# Fitting a minibinder to a Corynebacterium SCP domain

This site poses a problem of mixed chemistry. An exposed loop offers leucine and proline side chains alongside backbone groups that need hydrogen-bond partners, and charged and polar residues surround it. A binder must cover the nonpolar surface without stranding polar atoms away from water.

The target is an SCP domain-containing protein from Corynebacterium, and the binder is a helical miniprotein of 63 residues. All structures and effects on binding described here come from computation, not from experiment.

Target sequence: MRKRTAVVAAALAITLVPAPAQAQDLSSSFASMSSLPARQYDPGLPWDVAEASRAKTYRNINFYRMQNGRLPWLRTGQLDAQAQAWAEELSRTNSFRHSATNVYENIAFSSHSPEAAFEQWRTSPGHNRNMLSSAHVVGIGAAHGYVAGHGWGYIVVMQAR

Starting binder: MSEVDEIAEIMKRVEEVKSKEEKDELVREIRSDVVDIEEAMLVIEAAYKIAEKRRKASSSSSS

Here is the predicted structure of the unmutated complex.
């Protein structure tokens, strides 16, 4: 028997990722079934790796801004915490949506790496416009988790104002 | 005014700074809410250079 495939949380997650409405029922069953919710056993994004990813995303945005004749942004701890909380909220609730915060906001999902967020934003007209906006300060969040309609991966949030 | 708003004001003011001494004063106004103070200092320096270049371009001495 191949017990090594019993990490199966992935296999169970697959049976758990249908349409959002069914996902709500499956989410409840899944949490109950494992008593150890998948989120607790998701390897996640270790804090030091998350910070490296946030810092790289910030530097990519600032370089891009300066290449386009814009002033670079200052990265604030308060906006970082706010953006991080939103990324974690999206992961925890299996959702992908903008916050109610009054900011220029980009969010991205990648099954590959959090670093993919910048290029996704750069090649999307609305997200690109936000990166080149007249904001002055920014925060970046990065999390790993499940997102309904997208699967397992990395969630990256930019909030600027 | 929040700390975020105070930091945003620093960035707004960098466009009006006309000397290295005024830029150094803005750098000294940076408070604890920036994520990395050394990186923030480099960012203000870069912003100052961009703003200075814009001022020189619009006030060309050859006109």
């Amino acid at each position: 028997m191949r017990k090594r495939t019993a990490v199966v949380a992935a296999a169970l997650a697959i049976t758990l990722v249908p349409a959002p409405a069914q996902a709500q029922d499956l989410s409840s069953s899944f949490a109950s079934m494992s008593s150890l919710p998948a989120r607790q056993y998701d390897p996640g994004l270790p804090w030091d790796v998350a910070e490296a990813s946030r810092a790289k995303t910030y530097r990519n945005i600032n370089f891009y801004r300066m290449q386009n004749g814009r002033l670079p942004w200052l990265r604030t701890g308060q906006l970082d915490a706010q953006a991080q909380a939103w990324a974690e909220e999206l992961s925890r609730t299996n959702s992908f949506r903008h916050s109610a915060t009054n900011v220029y906001e980009n969010i991205a999902f990648s099954s590959h790496s959090p670093e993919a967020a910048f290029e996704q934003w750069r090649t999307s007209p609305g997200h690109n416009r936000n990166m080149l906006s007249s904001a002055h300060v920014v925060g970046i969040g990065a999390a790993h988790g499940y997102v309904a309609g997208h699967g397992w991966g990395y969630i990256v949030v930019m909030q600027a104002r | 005014m929040s700390e975020v708003d105070e930091i945003a004001e620093i960035m707004k003011r960098v466009e009006e700074v006309k000397s290295k001494e005024e830029k150094d004063e803005l750098v000294r106004e940076i408070r604890s809410d920036v994520v990395d103070i050394e990186e923030a200092m480099l960012v203000i320096e870069a912003a100052y250079k961009i703003a200075e270049k814009r001022r020189k371009a619009s006030s060309s001495s050859s006109s």

The binder's helix 1 lies along target residues Leu71, Leu74, Gln78, His136, Val137 and Arg161. A binder loop pairs with the target backbone at Arg75 and Gly77, and helix 3 crosses the target's Tyr58, Met66 and Pro72. Every change is made in the binder, on the best design so far, which is initially the starting sequence.

## The central loop and its borders

The first design combines Ser2→Val with Val43→Ile. Ser2 grazes the target's Arg161, while Val43 in helix 3 rests on its Pro72 and Leu74. The pair is predicted to destabilize the complex greatly and is dropped. Val2 finds no lasting partner and Ile43 keeps the old ones, so the contacts do not explain so large a loss.

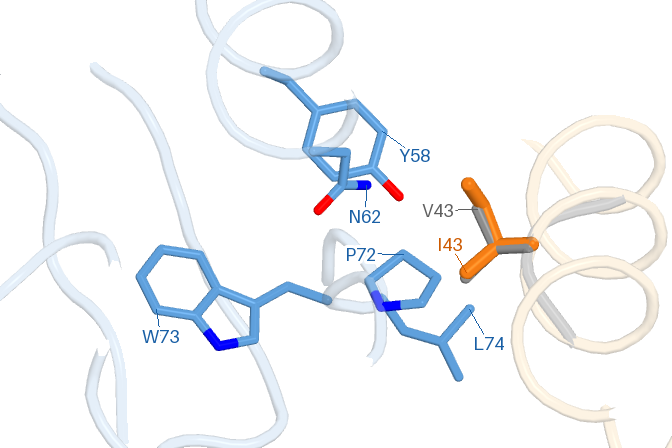
Val43→Ile near target Pro72 and Leu74, with the old side chain gray, the new one orange and target residues blue. Dashes in these pictures mark polar contacts in a single prediction; the text counts only contacts that most of the models share.

Ala8→Tyr and Glu15→Trp put aromatic rings on helix 1, where Ala8 touches the target's Val137 and Glu15 its Leu71. This design comes out far behind in the prediction. Trp15 still meets Leu71, but Tyr8 has no stable target contact. Perhaps the ring cannot fit where a methyl group sits, though the tryptophan may share the blame.

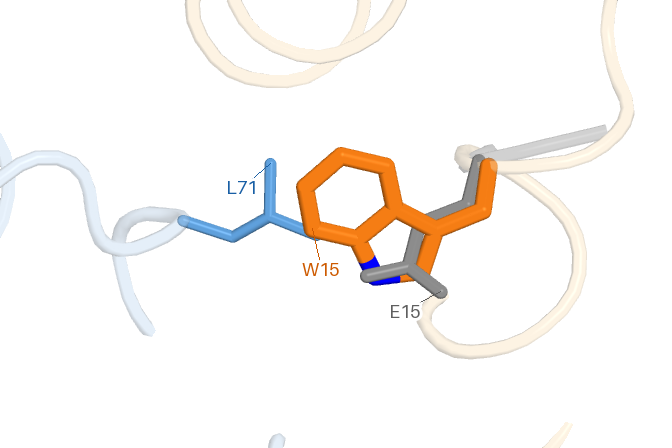
Glu15→Trp beside target Leu71.

Next come Val14→Ile and Val35→Asp. Val14 only brushes the target's Leu71. Val35, in the binder loop, forms a backbone hydrogen bond with the target's Arg75 and lies against Arg75, Thr76 and Asp80. The prediction is a much less stable complex. Ile14 remains marginal, whereas Asp35 loses the backbone bond and the packing and sits close to Asp80. Repulsion between the carboxylates is a likely cause.

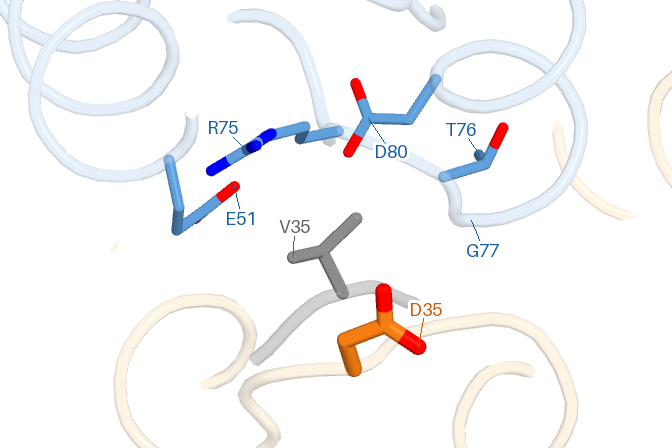
Val35→Asp among target Arg75, Thr76 and Asp80.

Ala8→Asp replaces the methyl group against the target's Val137, and Glu39→His replaces a helix 3 side chain lying on its Tyr58. Together they fall far behind the starting design in the prediction. His39 stays on Tyr58, while Asp8 trades Val137 for a hydrogen bond to the target's His136. Both replacements of Ala8 lose Val137, which suggests that a small nonpolar residue suits this spot, although neither is tested alone.

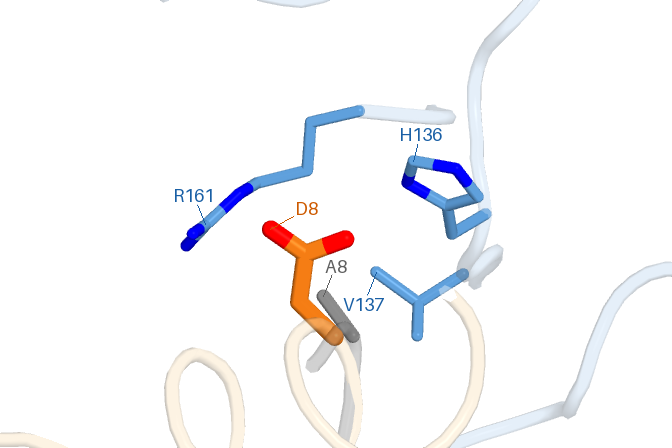
Ala8→Asp near target His136 and Val137.

## The two flanking helices

Glu3→Ser and Ile7→Ala both shorten helix 1 side chains. Glu3 has no regular partner, while Ile7 contacts the target's Leu74, Thr76 and Val137. The combination is predicted to stabilize the complex, and it becomes the best design so far. Ser3 hydrogen-bonds to the target's Gln78, and Ala7 only skims its former neighbors. Binder Val34 now reaches Leu74, and binder Ala47 reaches Leu71. Less bulk may let the binder settle differently, but the new hydrogen bond could also account for the gain.

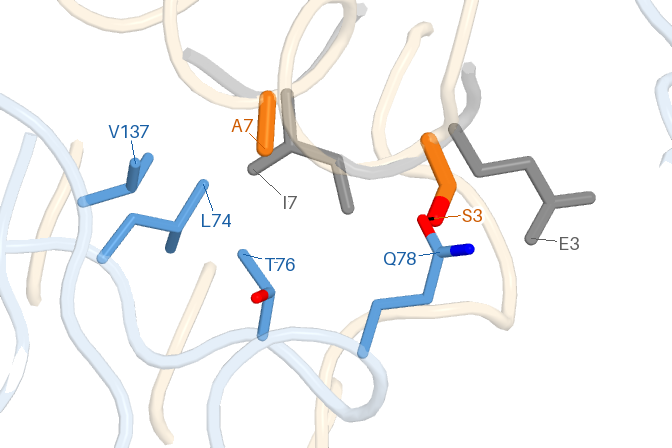
Ile7→Ala and Glu3→Ser near target Leu74, Thr76, Gln78 and Val137, with the old binder laid onto the new pose.

On helix 3, Glu39→Ser shortens the residue against the target's Tyr58, and Ile50→Thr the one against its Met66 and Leu71. In the prediction this design trails, so neither change is kept. Ser39 loses steady contact with the target, and Thr50 retains only Leu71. The cost plausibly comes from covering less surface, at either position or both.

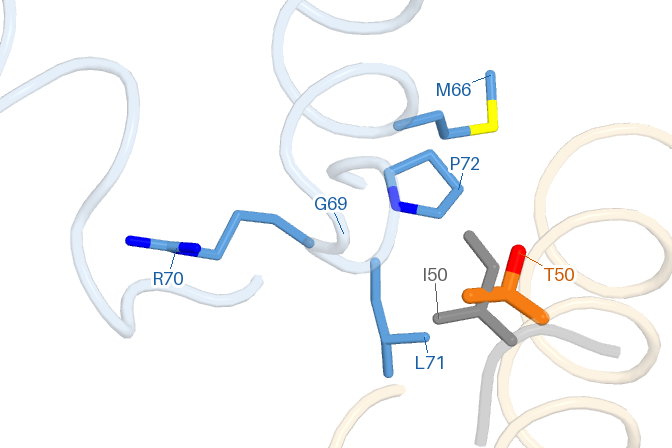
Ile50→Thr near target Met66 and Leu71.

Met11→Tyr alters a residue lying on the target's Leu74 and His136, and Val34→Ala a loop residue that also touches Leu74. Predicted stability is about the same, and the best design so far stands. Tyr11 keeps both partners, adds the target's Trp73 and hydrogen-bonds to the Pro72 backbone. Ala34 gives up Leu74, as does binder Val43, although binder Ile30 moves onto it. Gains and losses may cancel.

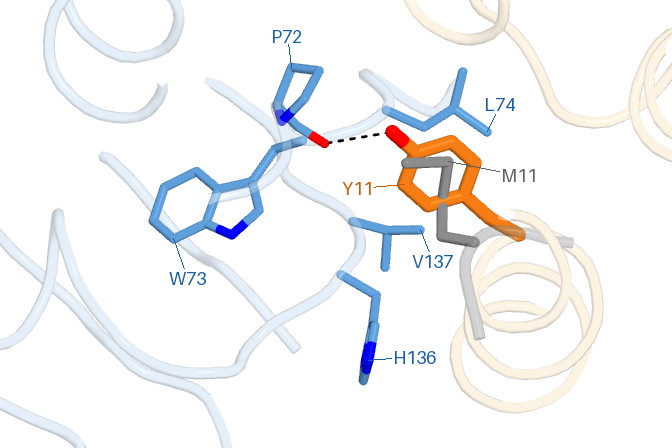
Met11→Tyr among target Pro72, Trp73, Leu74 and His136.

Val4→Thr is paired with Arg31→Pro. Val4 sits against the target's Gln78, Leu79 and Arg161, while the loop residue Arg31 makes no consistent contact. This design comes out ahead in the prediction, and both changes are carried forward. Thr4 hydrogen-bonds to the target's Thr76 and Gln78 and nestles against Leu79 and Val137, while Ser3 loses its bond to Gln78. Threonine has valine's shape but carries a hydroxyl, which appears to suit this partly polar patch. Pro31 stays off the target, yet may help by stiffening the loop.

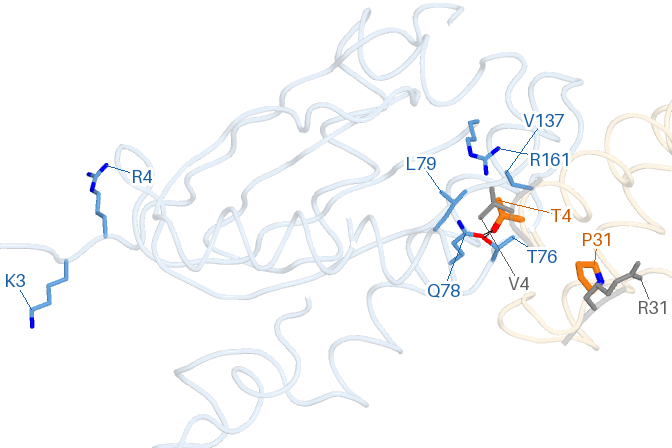
Val4→Thr and Arg31→Pro, shown with target Thr76, Gln78, Leu79, Val137 and Arg161.

## The Met66–Leu71 and Gln78 patches

Glu25→Lys reverses a helix 2 charge outside the interface, and Ile50→Val trims the side chain touching the target's Met66 and Leu71. The prediction hardly moves, so both are set aside. Lys25 stays clear of the target, and Val50 holds Leu71 but not Met66, suggesting that the latter contact is dispensable.

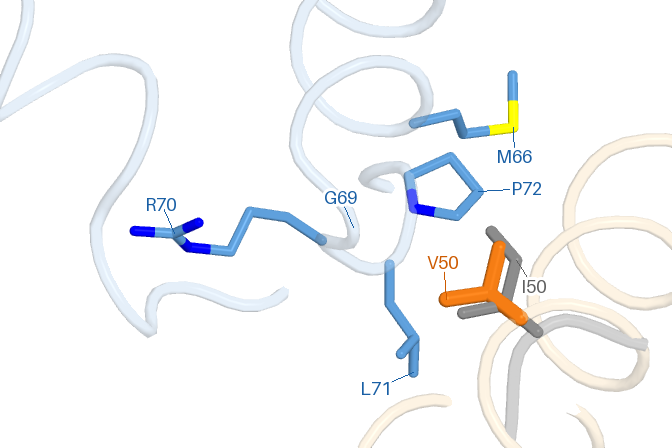
Ile50→Val near target Met66 and Leu71.

Ile50→Val is then combined with Ser60→Gly, at a position near the binder's C-terminus that has no target partner. Again the design is level in the prediction. Val50 touches only Leu71, and Gly60 gains no contact.

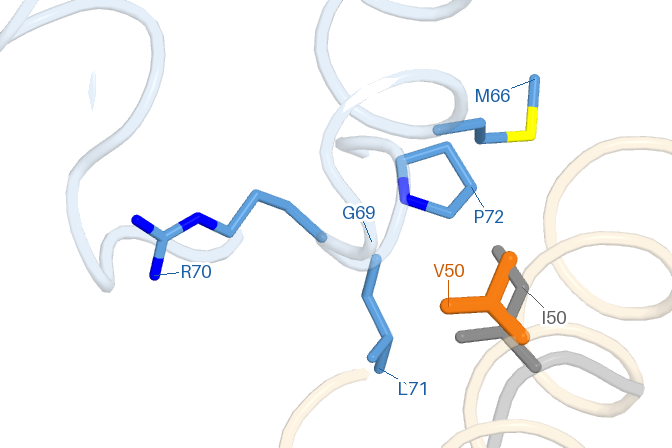
Ile50→Val beside target Leu71 and Pro72.

Thr4→Asp replaces the hydroxyl bonded to the target's Thr76 and Gln78, while Ala51→Ile enlarges a residue that grazes its Leu71. The complex is predicted to be about as stable as before, and neither change is adopted. Asp4 keeps a hydrogen bond to Gln78 and forms a salt bridge with the target's Arg161, but loses the Thr76 bond and the Val137 contact. Ile51 leans on Leu71. Position 4 seems to accept more than one polar arrangement, unless Ile51 masks a cost.

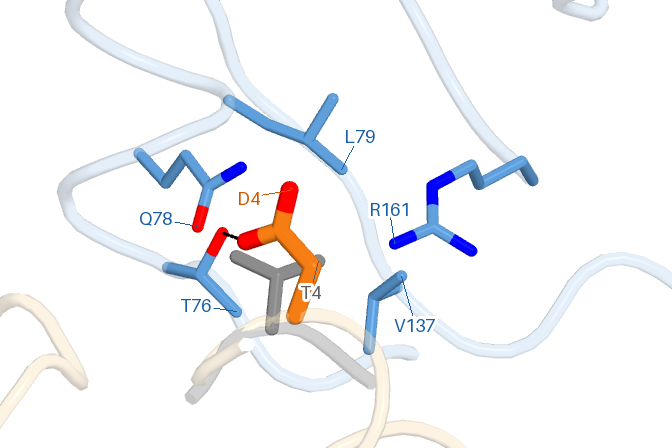
Thr4→Asp among target Thr76, Gln78 and Arg161.

Ile30→Leu, at a loop position without steady target contact, accompanies another Ile50→Val beside Met66 and Leu71. There is no appreciable predicted difference. Leu30 reaches the target's Leu74, and Val50 again lets go of Met66. An added nonpolar contact need not bring a net gain.

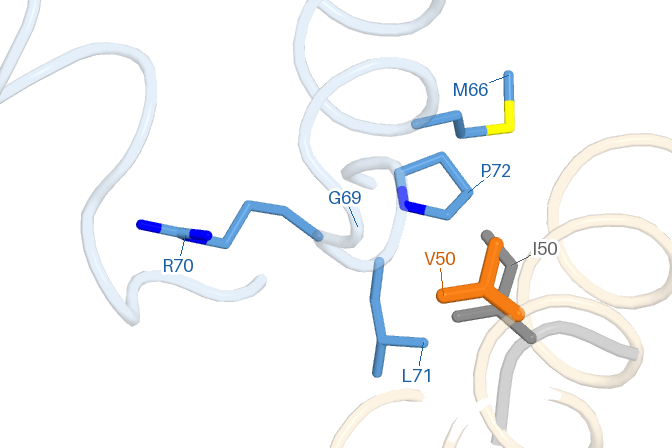
Ile50→Val shown with target Met66, Leu71 and Pro72.

Lys56→Arg, on helix 3 beyond the interface, is also tried with Ile50→Val. This design ties with the best design so far in the prediction and does not replace it. Arg56 finds no partner, and Val50 this time touches both Met66 and Leu71. Since the outcome is similar with or without Met66, Leu71 looks like the more relevant neighbor.

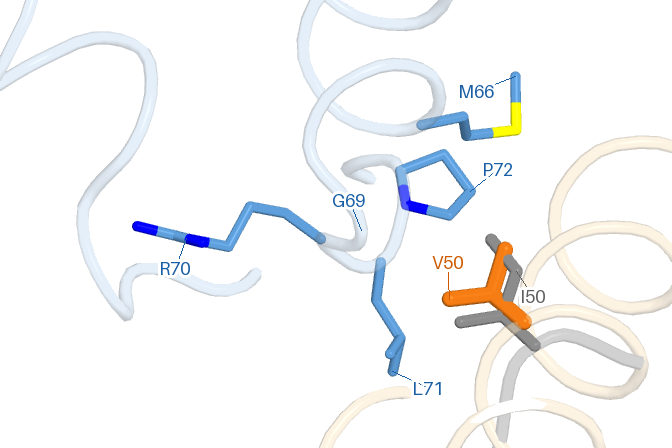
Ile50→Val with target Met66 and Leu71.

## Helix 1 and the Tyr58 patch

Ser2→Ile changes a residue that lightly touches the target's Gln78 and Arg161, and Glu15→Lys reverses the charge beside its Leu71. These changes are predicted to destabilize the complex and are discarded. Ile2 makes no persistent contact, while Lys15 still lies on Leu71. The contacts offer little explanation. Serine often caps a helix's N-terminus, so losing it might matter here and in the Val2 design, but the charge reversal could also contribute.

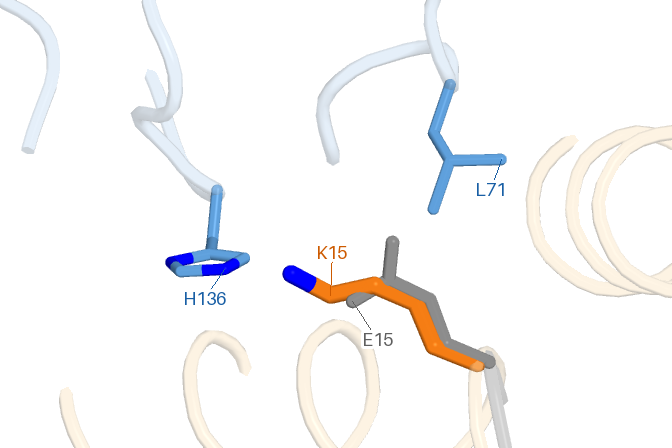
Glu15→Lys near target Leu71 and His136.

Ala7→Pro comes with Glu39→Ser. Ala7 skims the target's Leu74, Thr76 and Val137, while Glu39 rests on its Tyr58 and by now forms a salt bridge with its Arg59. The design comes out behind in the prediction. Ser39 loses both partners. Pro7 touches Thr76, but binder Thr4 loses its hydrogen bonds to Thr76 and Gln78. Proline lacks a backbone NH and may distort helix 1, so either change could be responsible.

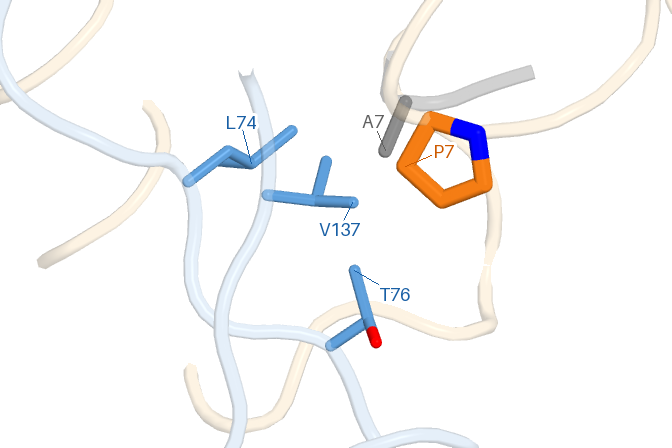
Ala7→Pro near target Leu74, Thr76 and Val137.

Glu39→Tyr revisits the position against Tyr58 and Arg59, alongside Ala51→Lys at the fringe of Leu71. Predicted stability is essentially unchanged, and neither is kept. Tyr39 lies against both old partners and hydrogen-bonds to the target's Asn62, while binder Asp36 takes over the salt bridge to Arg59. Lys51 has no lasting contact. A ring can apparently stand in for glutamate here, perhaps because a nearby acid supplies the charge.

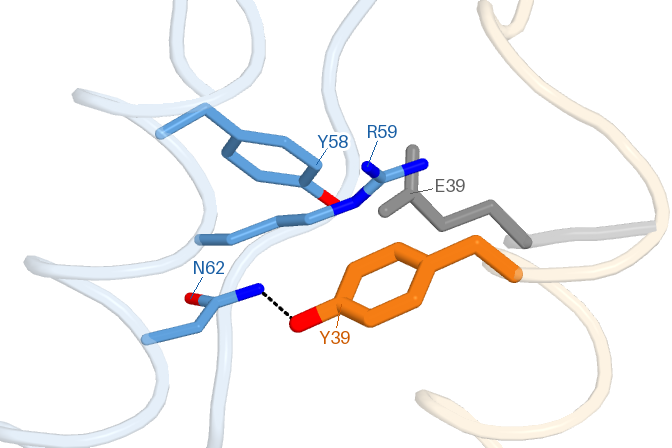
Glu39→Tyr among target Tyr58, Arg59 and Asn62.

## What the target wants

The best design overall carries Glu3→Ser, Val4→Thr, Ile7→Ala and Arg31→Pro. It comes out ahead of the start in the prediction, and its interface is modelled with confidence.

Final binder: MSSTDEAAEIMKRVEEVKSKEEKDELVREIPSDVVDIEEAMLVIEAAYKIAEKRRKASSSSSS

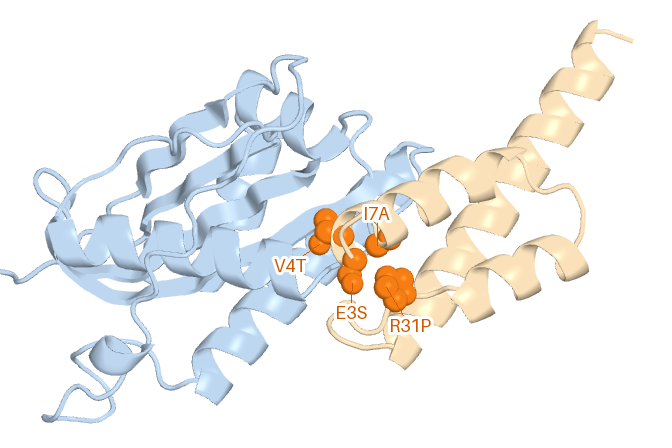
The final complex, with the target pale blue, the binder pale orange and side chains that differ from the start as orange spheres.

Because the changes come in pairs, preferences at single positions are inferences. On the binder's helix 1, the predictions favor a compact polar residue at position 4 for the target's Thr76 and Gln78, and alanine at 7 and 8 near its Val137. They also favor a larger, mostly nonpolar side chain at 11 for Leu74 and His136. Binder Asp5 keeps its salt bridge to Arg161 in the final design, though it is never varied.

In the binder loop, the favored designs retain the backbone bonds from Asp33 and Val35 to the target's Gly77 and Arg75. On helix 3, Val43, Ala47 and isoleucine or valine at 50 cover the target's Leu71, Pro72 and Leu74. Position 39 suits glutamate or tyrosine, either of which reaches the target's Tyr58 and Arg59.

The predictions argue most clearly against an acid at binder position 35, beside the target's Asp80, and against a bulky or charged residue at 8. Serine at 39, proline at 7, isoleucine at 43, threonine at 50, branched nonpolar residues at 2, and tryptophan or lysine at 15 also appear only in designs predicted to be less stable.